A phenylalanine on one of the target's helices lay at the heart of this binding site, with leucines and other aromatic rings nearby and glutamates and arginines around them. The target was Mediator of RNA polymerase II transcription subunit 31 from Ostreococcus, and the starting design was a 77-residue minibinder with three helices.

Target sequence: MPTDAPTPPTDAERFELELEFVQALANPAYAHFLAVEGFLDDDRLIQFIHHLQYFERPEYARYVLYPHALAFRRALTSRRFRRAMANPRFARRCAETQRATWARGPGRGARDVDA

Starting design: MISEITQELLYFQTKDISELKSPEEKKRYKKLLRYLNYLRDYLLNDFFERNGKPPINYTPEDFKIQDERIDKFFEKQ

Structure prediction before any mutation:
């Protein structure tokens, strides 16, 4: 019989922390920091980012408050995107794009894009 | 219902560090980044232990290096 210590997170705690982290990865400043620090060249982090794709399943995606997080996570699986994130101008452009999308809101004049 | 960290993430999501005028906001953002580095290491170890791999033991020196990188990141902005 397995005898578990209470040190690791519970399944519920793990889910909340992984949800928090997958949304944090969509912060372009943090992703840029990871790129500069060499963590985006670390296969262990990349494997974990791949593991987080389970948030794309409907039963988990409904908890994601920032839907861009899922697309950003997927982009981070691309070596080209990870290399681009080391460029501070590219990271700023990502941040501006996210801000611009947020600022538009539902808008009456954006019918073609919102359909 | 929304965690404090998630609220900080939303607040800082699209802010440019160079646009942080307040020393207090700069301190908050650095604190968030330090937490995220710690959270990353914790989750990596949890993931690899669950998959039968040896844990990654990040040393205090590793965190000091990460903190220095955060400081440099703020200086460049």
């Amino acid at each position: 019989m397995p005898t578990d210590a209470p040190t690791p997170p519970t399944d519920a705690e793990r889910f909340e922390l992984e949800l928090e982290f997958v949304q944090a990865l969509a912060n372009p400043a943090y992703a840029h920091f990871l790129a500069v620090e060499g963590f985006l060249d670390d296969d262990r982090l990349i494997q974990f980012i791949h593991h987080l794709q389970y948030f794309e399943r409907p039963e988990y995606a409904r908890y994601v408050l920032y839907p861009h997080a899922l697309a950003f996570r997927r982009a981070l699986t691309s070596r080209r995107f990870r290399r681009a994130m080391a460029n501070p101008r590219f990271a700023r452009r990502c941040a501006e794009t996210q801000r611009a999308t947020w600022a538009r809101g539902p808008g009456r004049g954006a019918r073609d894009v919102d359909a | 219902m929304i965690s404090e960290i998630t609220q900080e993430l939303l607040y800082f999501q699209t802010k440019d560090i160079s646009e942080l005028k307040s020393p207090e906001e700069k301190k908050r953002y650095k604190k968030l980044l330090r937490y995220l580095n710690y959270l990353r290491d914790y989750l990596l170890n949890d993931f690899f232990e669950r998959n039968g791999k040896p844990p990654i033991n990040y040393t205090p020196e590793d965190f000091k290096i990460q903190d220095e990188r955060i400081d440099k990141f703020f200086e460049k902005q």

All structures were modelled, and every statement about binding is a prediction drawn from those models, not a measurement.

The binder's second helix ran across target Leu17, Phe21, Tyr30 and Phe48. Its first helix lay against target Glu20 and Ala24, and the loop between the two reached target Arg92 and Arg99. Each variant was made by substituting binder residues in the best design so far, and was then compared with it.

With Met1Pro and Thr14Trp in place, the binder was predicted to outbind the starting design. Position 1 made no stable contact either way. In the loop, Thr14 had rested on target Gln98 and Arg99. Tryptophan gave up a backbone hydrogen bond to Arg99 but reached target Ala95 and Trp102 and hydrogen-bonded to Gln98. The broader contact may have helped, though the substitutions were not tested separately. Both were carried forward.

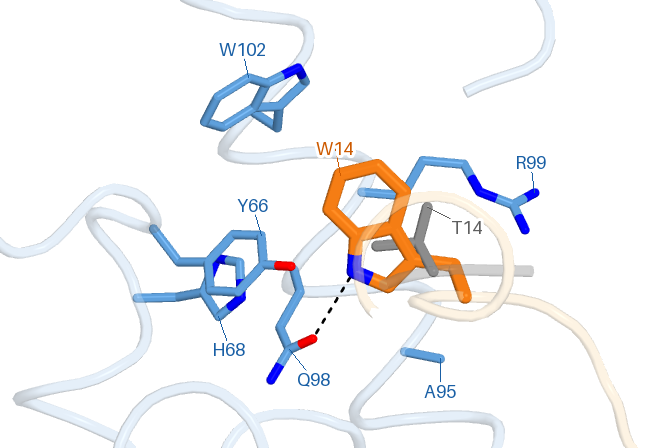
Thr14Trp near target Ala95, Gln98, Arg99 and Trp102, with the old side chain in gray, the new one in orange and target residues in blue. Dashes in these pictures mark polar contacts in a single prediction; some don't hold up in repeat predictions, and the text doesn't count them.

For Leu39Phe with Arg40Met, the computed result was a large loss of binding. These second-helix positions kept their contacts around target Phe21, and the methionine added target Leu34. Nearby, however, binder Tyr35 lost target Glu20, and binder Leu36 lost target Ala24. The bulkier ring may have unsettled the helix, but the arginine's removal could also have mattered. Neither substitution was kept.

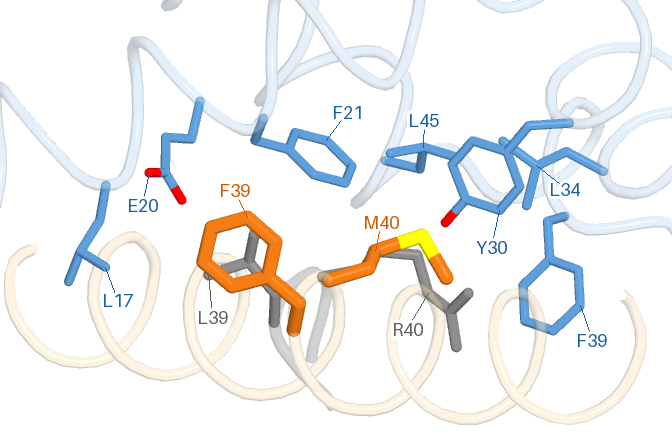
Leu39Phe and Arg40Met among target Leu17, Glu20, Phe21, Leu34, Phe39 and Leu45.

With Leu43Trp and Arg50Trp, the binder was expected to hold the target far less tightly. Trp43 retained the leucine's contacts with target Leu17, Glu18, Phe21 and Phe48 and extended to Arg14. At position 50, a salt bridge to target Glu18 and a close approach to the like-charged Arg14 gave way to contact with target Pro8. Crowding at 43 or the missing salt bridge could explain why the pair fell short, and it was dropped.

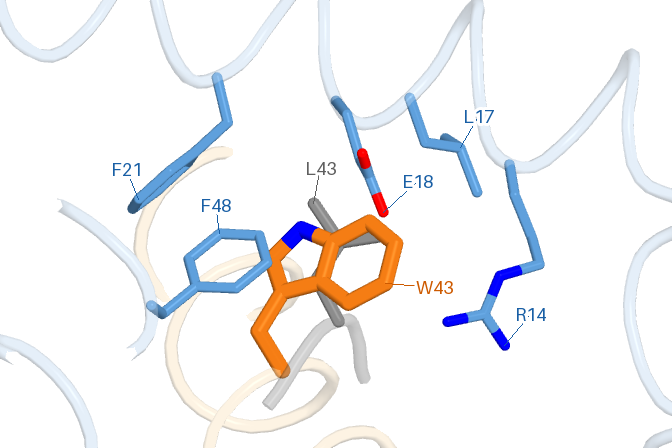
Leu43Trp beside target Arg14, Leu17, Glu18, Phe21 and Phe48.

According to the model, Leu43Val with Phe47Ser decreased binding. Both side chains, a turn apart on the second helix, became smaller. Valine no longer reached target Glu18, and serine still touched target Phe48 but lost His51. Together they probably left this largely hydrophobic surface underfilled, and they were set aside.

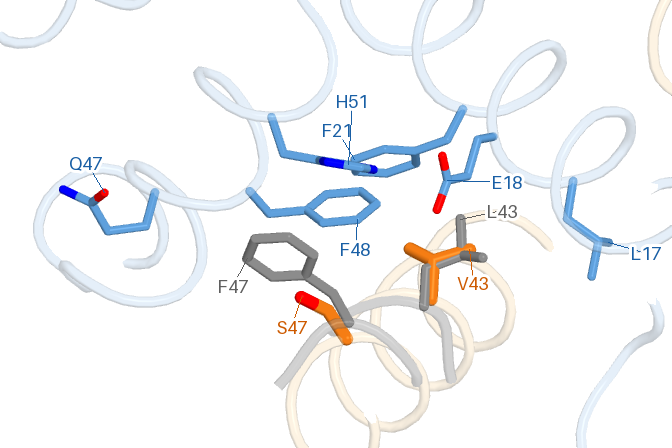
Leu43Val and Phe47Ser facing target Leu17, Glu18, Phe21, Phe48 and His51.

The Ile5Leu and Leu43His variant was predicted to associate about as readily as the best design so far. Leu5, in the first helix, lay against target Glu20 as isoleucine had. His43 preserved the leucine's contacts and added a hydrogen bond to the backbone of target Leu17. A medium-sized polar ring thus seemed tolerable here, but the pair brought no gain and was not adopted.

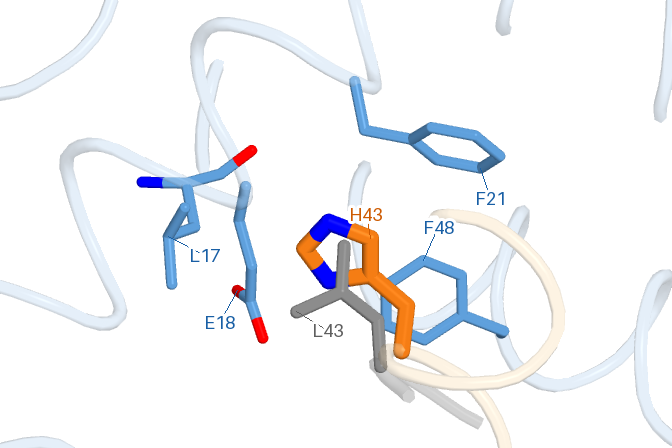
Leu43His with target Leu17, Glu18, Phe21 and Phe48.

Given Thr6Ser and Phe48Leu, the binder was modelled as an essentially unchanged partner. Position 6 only grazed the target with either side chain. At binder position 48, leucine stayed against target Arg44 and let go of Gln47, which binder Phe47 picked up. The ring at 48 therefore looked dispensable. The best design so far stayed as it was.

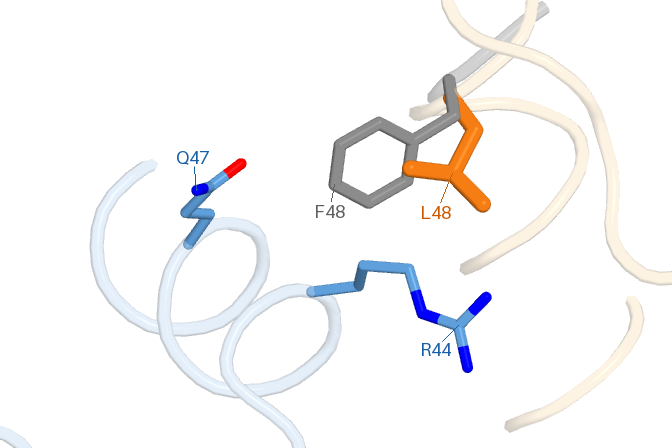
Binder Phe48Leu next to target Arg44 and Gln47.

With Asp16Phe and Leu33Phe in place, the binder was predicted to outbind the best design so far. In the loop, Asp16 had formed a salt bridge with target Arg92. Phenylalanine instead settled among target Ala29, Ala91, Arg92 and Ala95, while binder Ser18 and Glu19 took over the polar bonds to Arg92. On the second helix, the new Phe33 kept the leucine's contacts with target Tyr30 and Phe33 and added Ala29.

Alanines leave room for a flat ring, so the pair plausibly covered more nonpolar surface while the arginine still had partners. Each substitution's share was unknown, and both were carried forward.

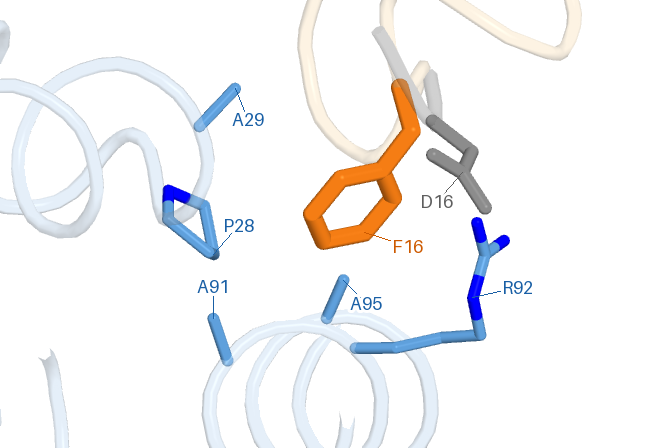
Asp16Phe among target Pro28, Ala29, Ala91, Arg92 and Ala95.

For Phe16Val with Phe47Gly, the prediction was a large loss, and the model could not place the binder reliably. The variant removed the ring on the alanine patch and the ring against target Phe48 and His51, and glycine also tends to weaken helices. Without a dependable structure, the blame could not be apportioned. Both phenylalanines stayed.

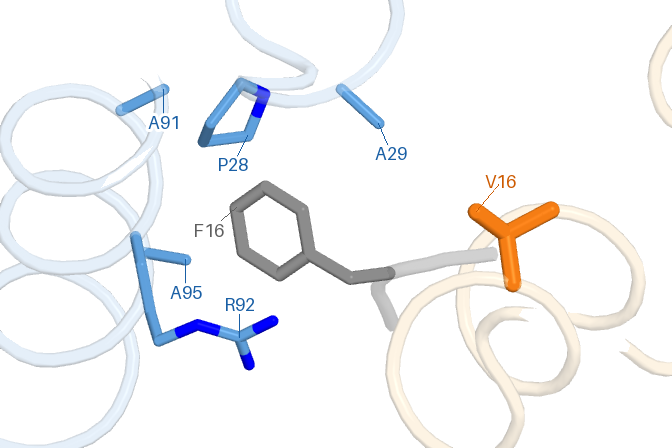
Phe16Val, laid onto the earlier design's pose, near target Pro28, Ala29, Ala91, Arg92 and Ala95.

With Asn37Val and Asn45Asp, the binder was expected to bind about as tightly as before. On the second helix, position 37 exchanged a hydrogen bond to target Tyr30 for nonpolar contact with target Phe33. Position 45 turned a hydrogen bond to target Arg44 into a salt bridge. These may simply have been even trades, and neither was retained.

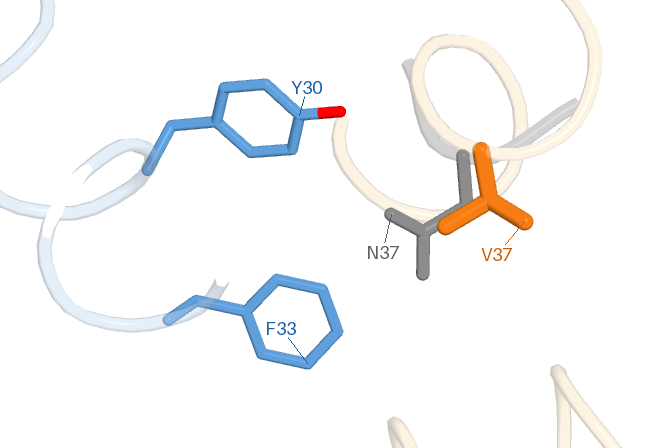
Asn37Val beside target Tyr30 and Phe33.

According to the model, Phe12Ile with Tyr35Pro sharply decreased binding. Phe12, in the first helix, had only brushed target Asn27, whereas Tyr35 had hydrogen-bonded to target Glu20. Neither replacement held a lasting contact. Proline lacks the backbone hydrogen a helix needs, so it may also have distorted the second helix. The variant was discarded.

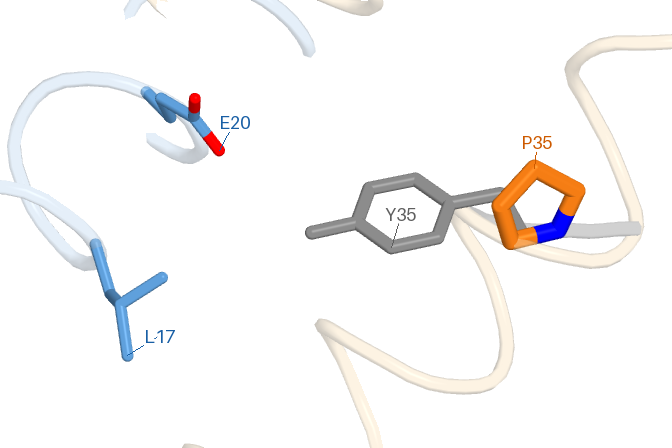
Tyr35Pro near target Leu17 and Glu20.

The Asp46Glu and Phe48Tyr variant was predicted to associate about as readily as the best design so far. Glu46 kept the contact with target Pro9 and the salt bridge to Arg14, and avoided the aspartate's closeness to the negative Glu18. Tyr48 touched target Arg44 but not Gln47. Easing the apparent repulsion brought no net benefit in this pairing, which was not taken further.

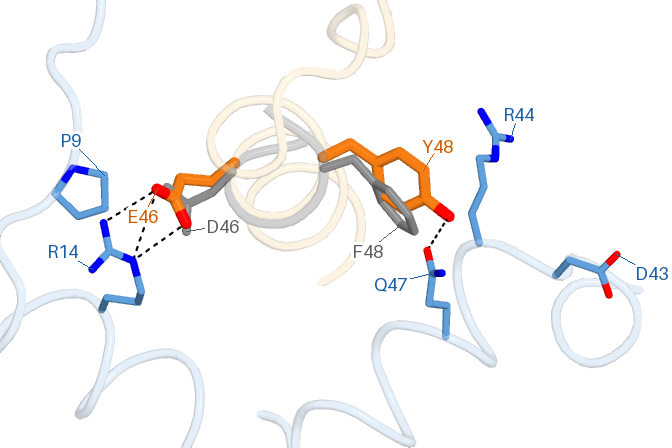
Binder Asp46Glu and Phe48Tyr with target Pro9, Arg14, Arg44 and Gln47.

Given Leu9Ile and Trp14Thr, the binder was modelled as a tighter partner. In the first helix, Ile9 kept the leucine's contacts with target Gln23 and Ala24 and added Glu20. Binder Leu10 gained target Leu65, and binder Gln13 bonded to the backbone of target Gln23. The restored Thr14 gave up target Ala95 and Trp102 but hydrogen-bonded to Arg99 through both backbone and side chain.

A better-seated first helix may have contributed, and a large ring at 14 was evidently not required in this setting. Both substitutions were carried forward.

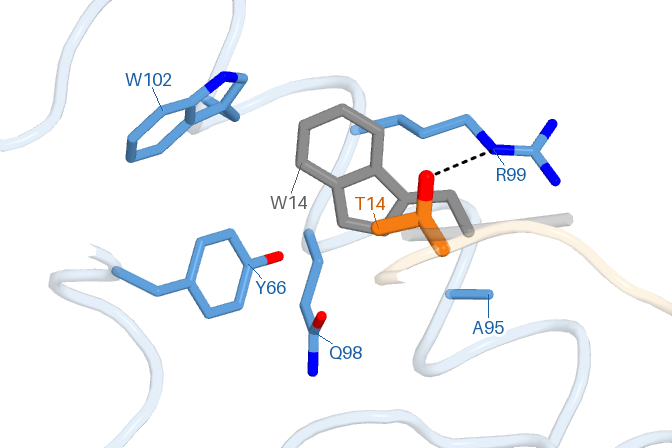
Trp14Thr near target Ala95, Gln98, Arg99 and Trp102.

With Leu43Glu and Phe47Gln in place, the binder was predicted to fall far below the best design so far, and no trustworthy bound structure emerged. Leu43 had lain between target Leu17, Phe21, Phe48 and the acidic Glu18, and Phe47 against target Phe48 and His51. Histidine had been tolerated at 43, but a negative charge there and the loss of the ring at 47 probably suited this surface poorly. The pair was rejected.

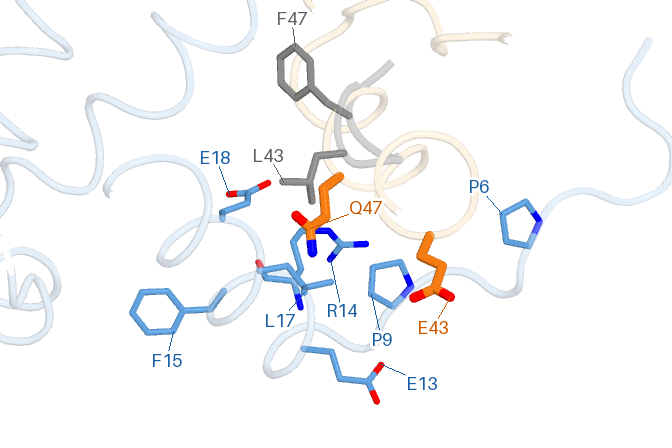
Leu43Glu and Phe47Gln, laid onto the earlier design's pose, with target Pro6, Pro9, Arg14, Leu17 and Glu18.

For Thr14Tyr with Tyr58Met, the computed result was a loss of binding. Tyr14 reached target Trp102 and kept the backbone hydrogen bond to Arg99, but lost the side-chain one. In a later loop, Met58 gave up the tyrosine's faint contact with target Arg44. Since tryptophan at 14 had once accompanied a gain, bulk alone did not explain the outcome, and the cause remained uncertain. Neither substitution was kept.

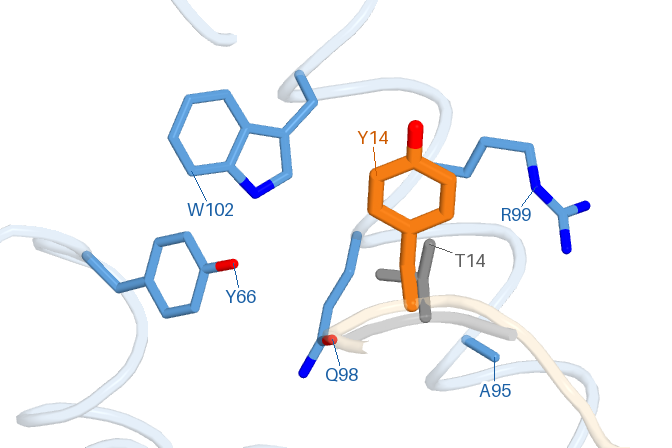
Thr14Tyr beside target Gln98, Arg99 and Trp102.

With Tyr35Leu and Leu36Pro, the binder was expected to bind far less tightly. Leu35 could not hydrogen-bond to target Glu20. Pro36 still touched target Ala24 and Tyr30 and added Phe21, but the backbone hydrogen bond to Tyr30 disappeared, and binder Ile9 and Leu10 lost contacts too. As before, a mid-helix proline coincided with losing Tyr35, so either could have been responsible. The variant was dropped.

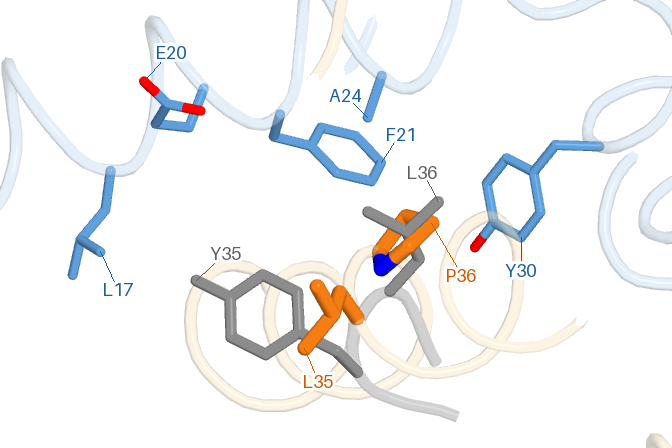
Tyr35Leu and Leu36Pro facing target Glu20, Phe21, Ala24 and Tyr30.

According to the model, Ile9Glu with Glu19Asp greatly decreased binding. Glu9 lost the isoleucine's packing and placed a negative charge near target Glu20, while binder Ile2, Ile5 and Leu10 also lost contacts. In the loop, the shorter Asp19 kept the salt bridge to target Arg99 but no longer reached Arg92. Repulsion may have pushed the first helix away, with the lost bridge adding to the cost. Both were left behind.

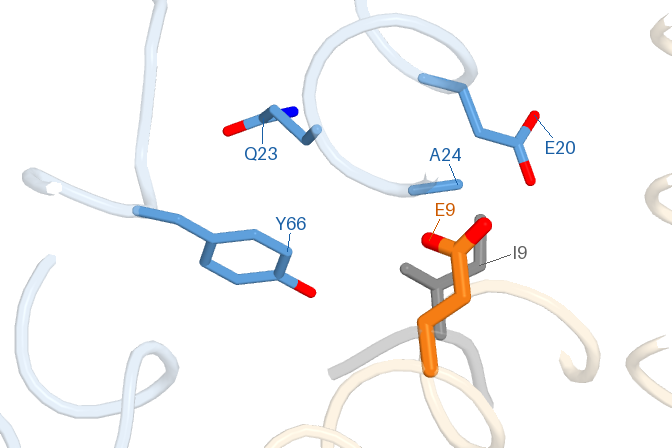
Ile9Glu near target Glu20, Gln23 and Ala24.

The Tyr42Phe and Phe47Pro variant was predicted to associate far less readily, and its position on the target could not be established. Tyr42 had lain against target Pro6, Pro9 and Leu17 and hydrogen-bonded to the backbone of Thr7. The variant removed its hydroxyl and put a proline into the second helix in place of the ring at 47. Either could have been costly, and neither was adopted.

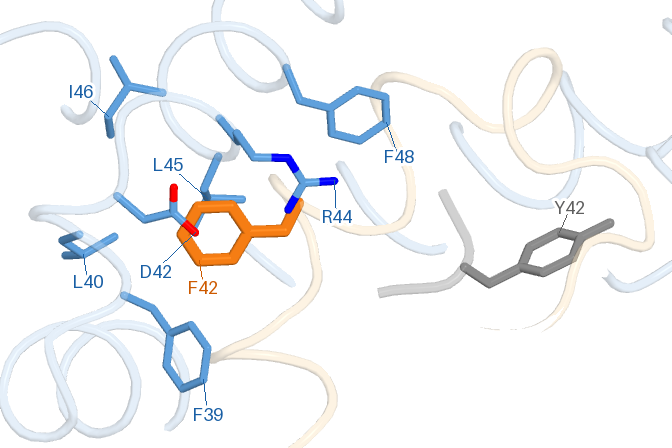
Tyr42Phe, laid onto the earlier design's pose, with target Phe39, Arg44, Leu45 and Phe48.

The best design overall was the one produced by Leu9Ile and Trp14Thr. It differed from the start by Met1Pro, Leu9Ile, Asp16Phe and Leu33Phe, and was predicted to bind far better, with a confidently modelled interface.

Final design: PISEITQEILYFQTKFISELKSPEEKKRYKKLFRYLNYLRDYLLNDFFERNGKPPINYTPEDFKIQDERIDKFFEKQ

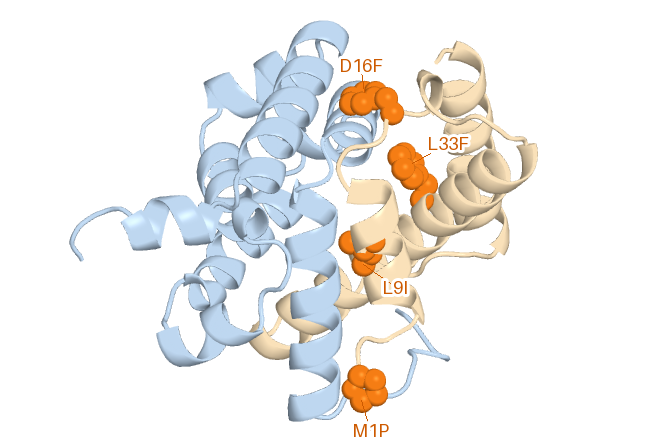
The whole final complex, with the target in pale blue, the binder in pale orange and the side chains that differ from the start as orange spheres.

The predictions favored an unbroken second helix that laid binder Leu36, Leu39, Arg40, Leu43 and Phe47 across target Tyr30, Leu17, Phe21 and Phe48. Position 43 suited a medium-sized, uncharged side chain, and every variant lacking Phe47 fared worse, although each carried another substitution. The models also favored phenylalanines at binder positions 16 and 33 around target Ala29, and a branched hydrophobic residue at 9 against target Ala24.

Around this core, the favored design paired binder Thr14 and Glu19 with target Arg99, Ser18 and Glu19 with target Arg92, Tyr35 with target Glu20, and Arg50 with target Glu18. Binder positions 5, 6, 37, 45, 46 and 48 tolerated the substitutions tried. The predictions argued against proline or glycine in the second helix, acidic residues at 9 or 43, and added bulk at 39 or 43, with the caution that each was tested only as part of a pair.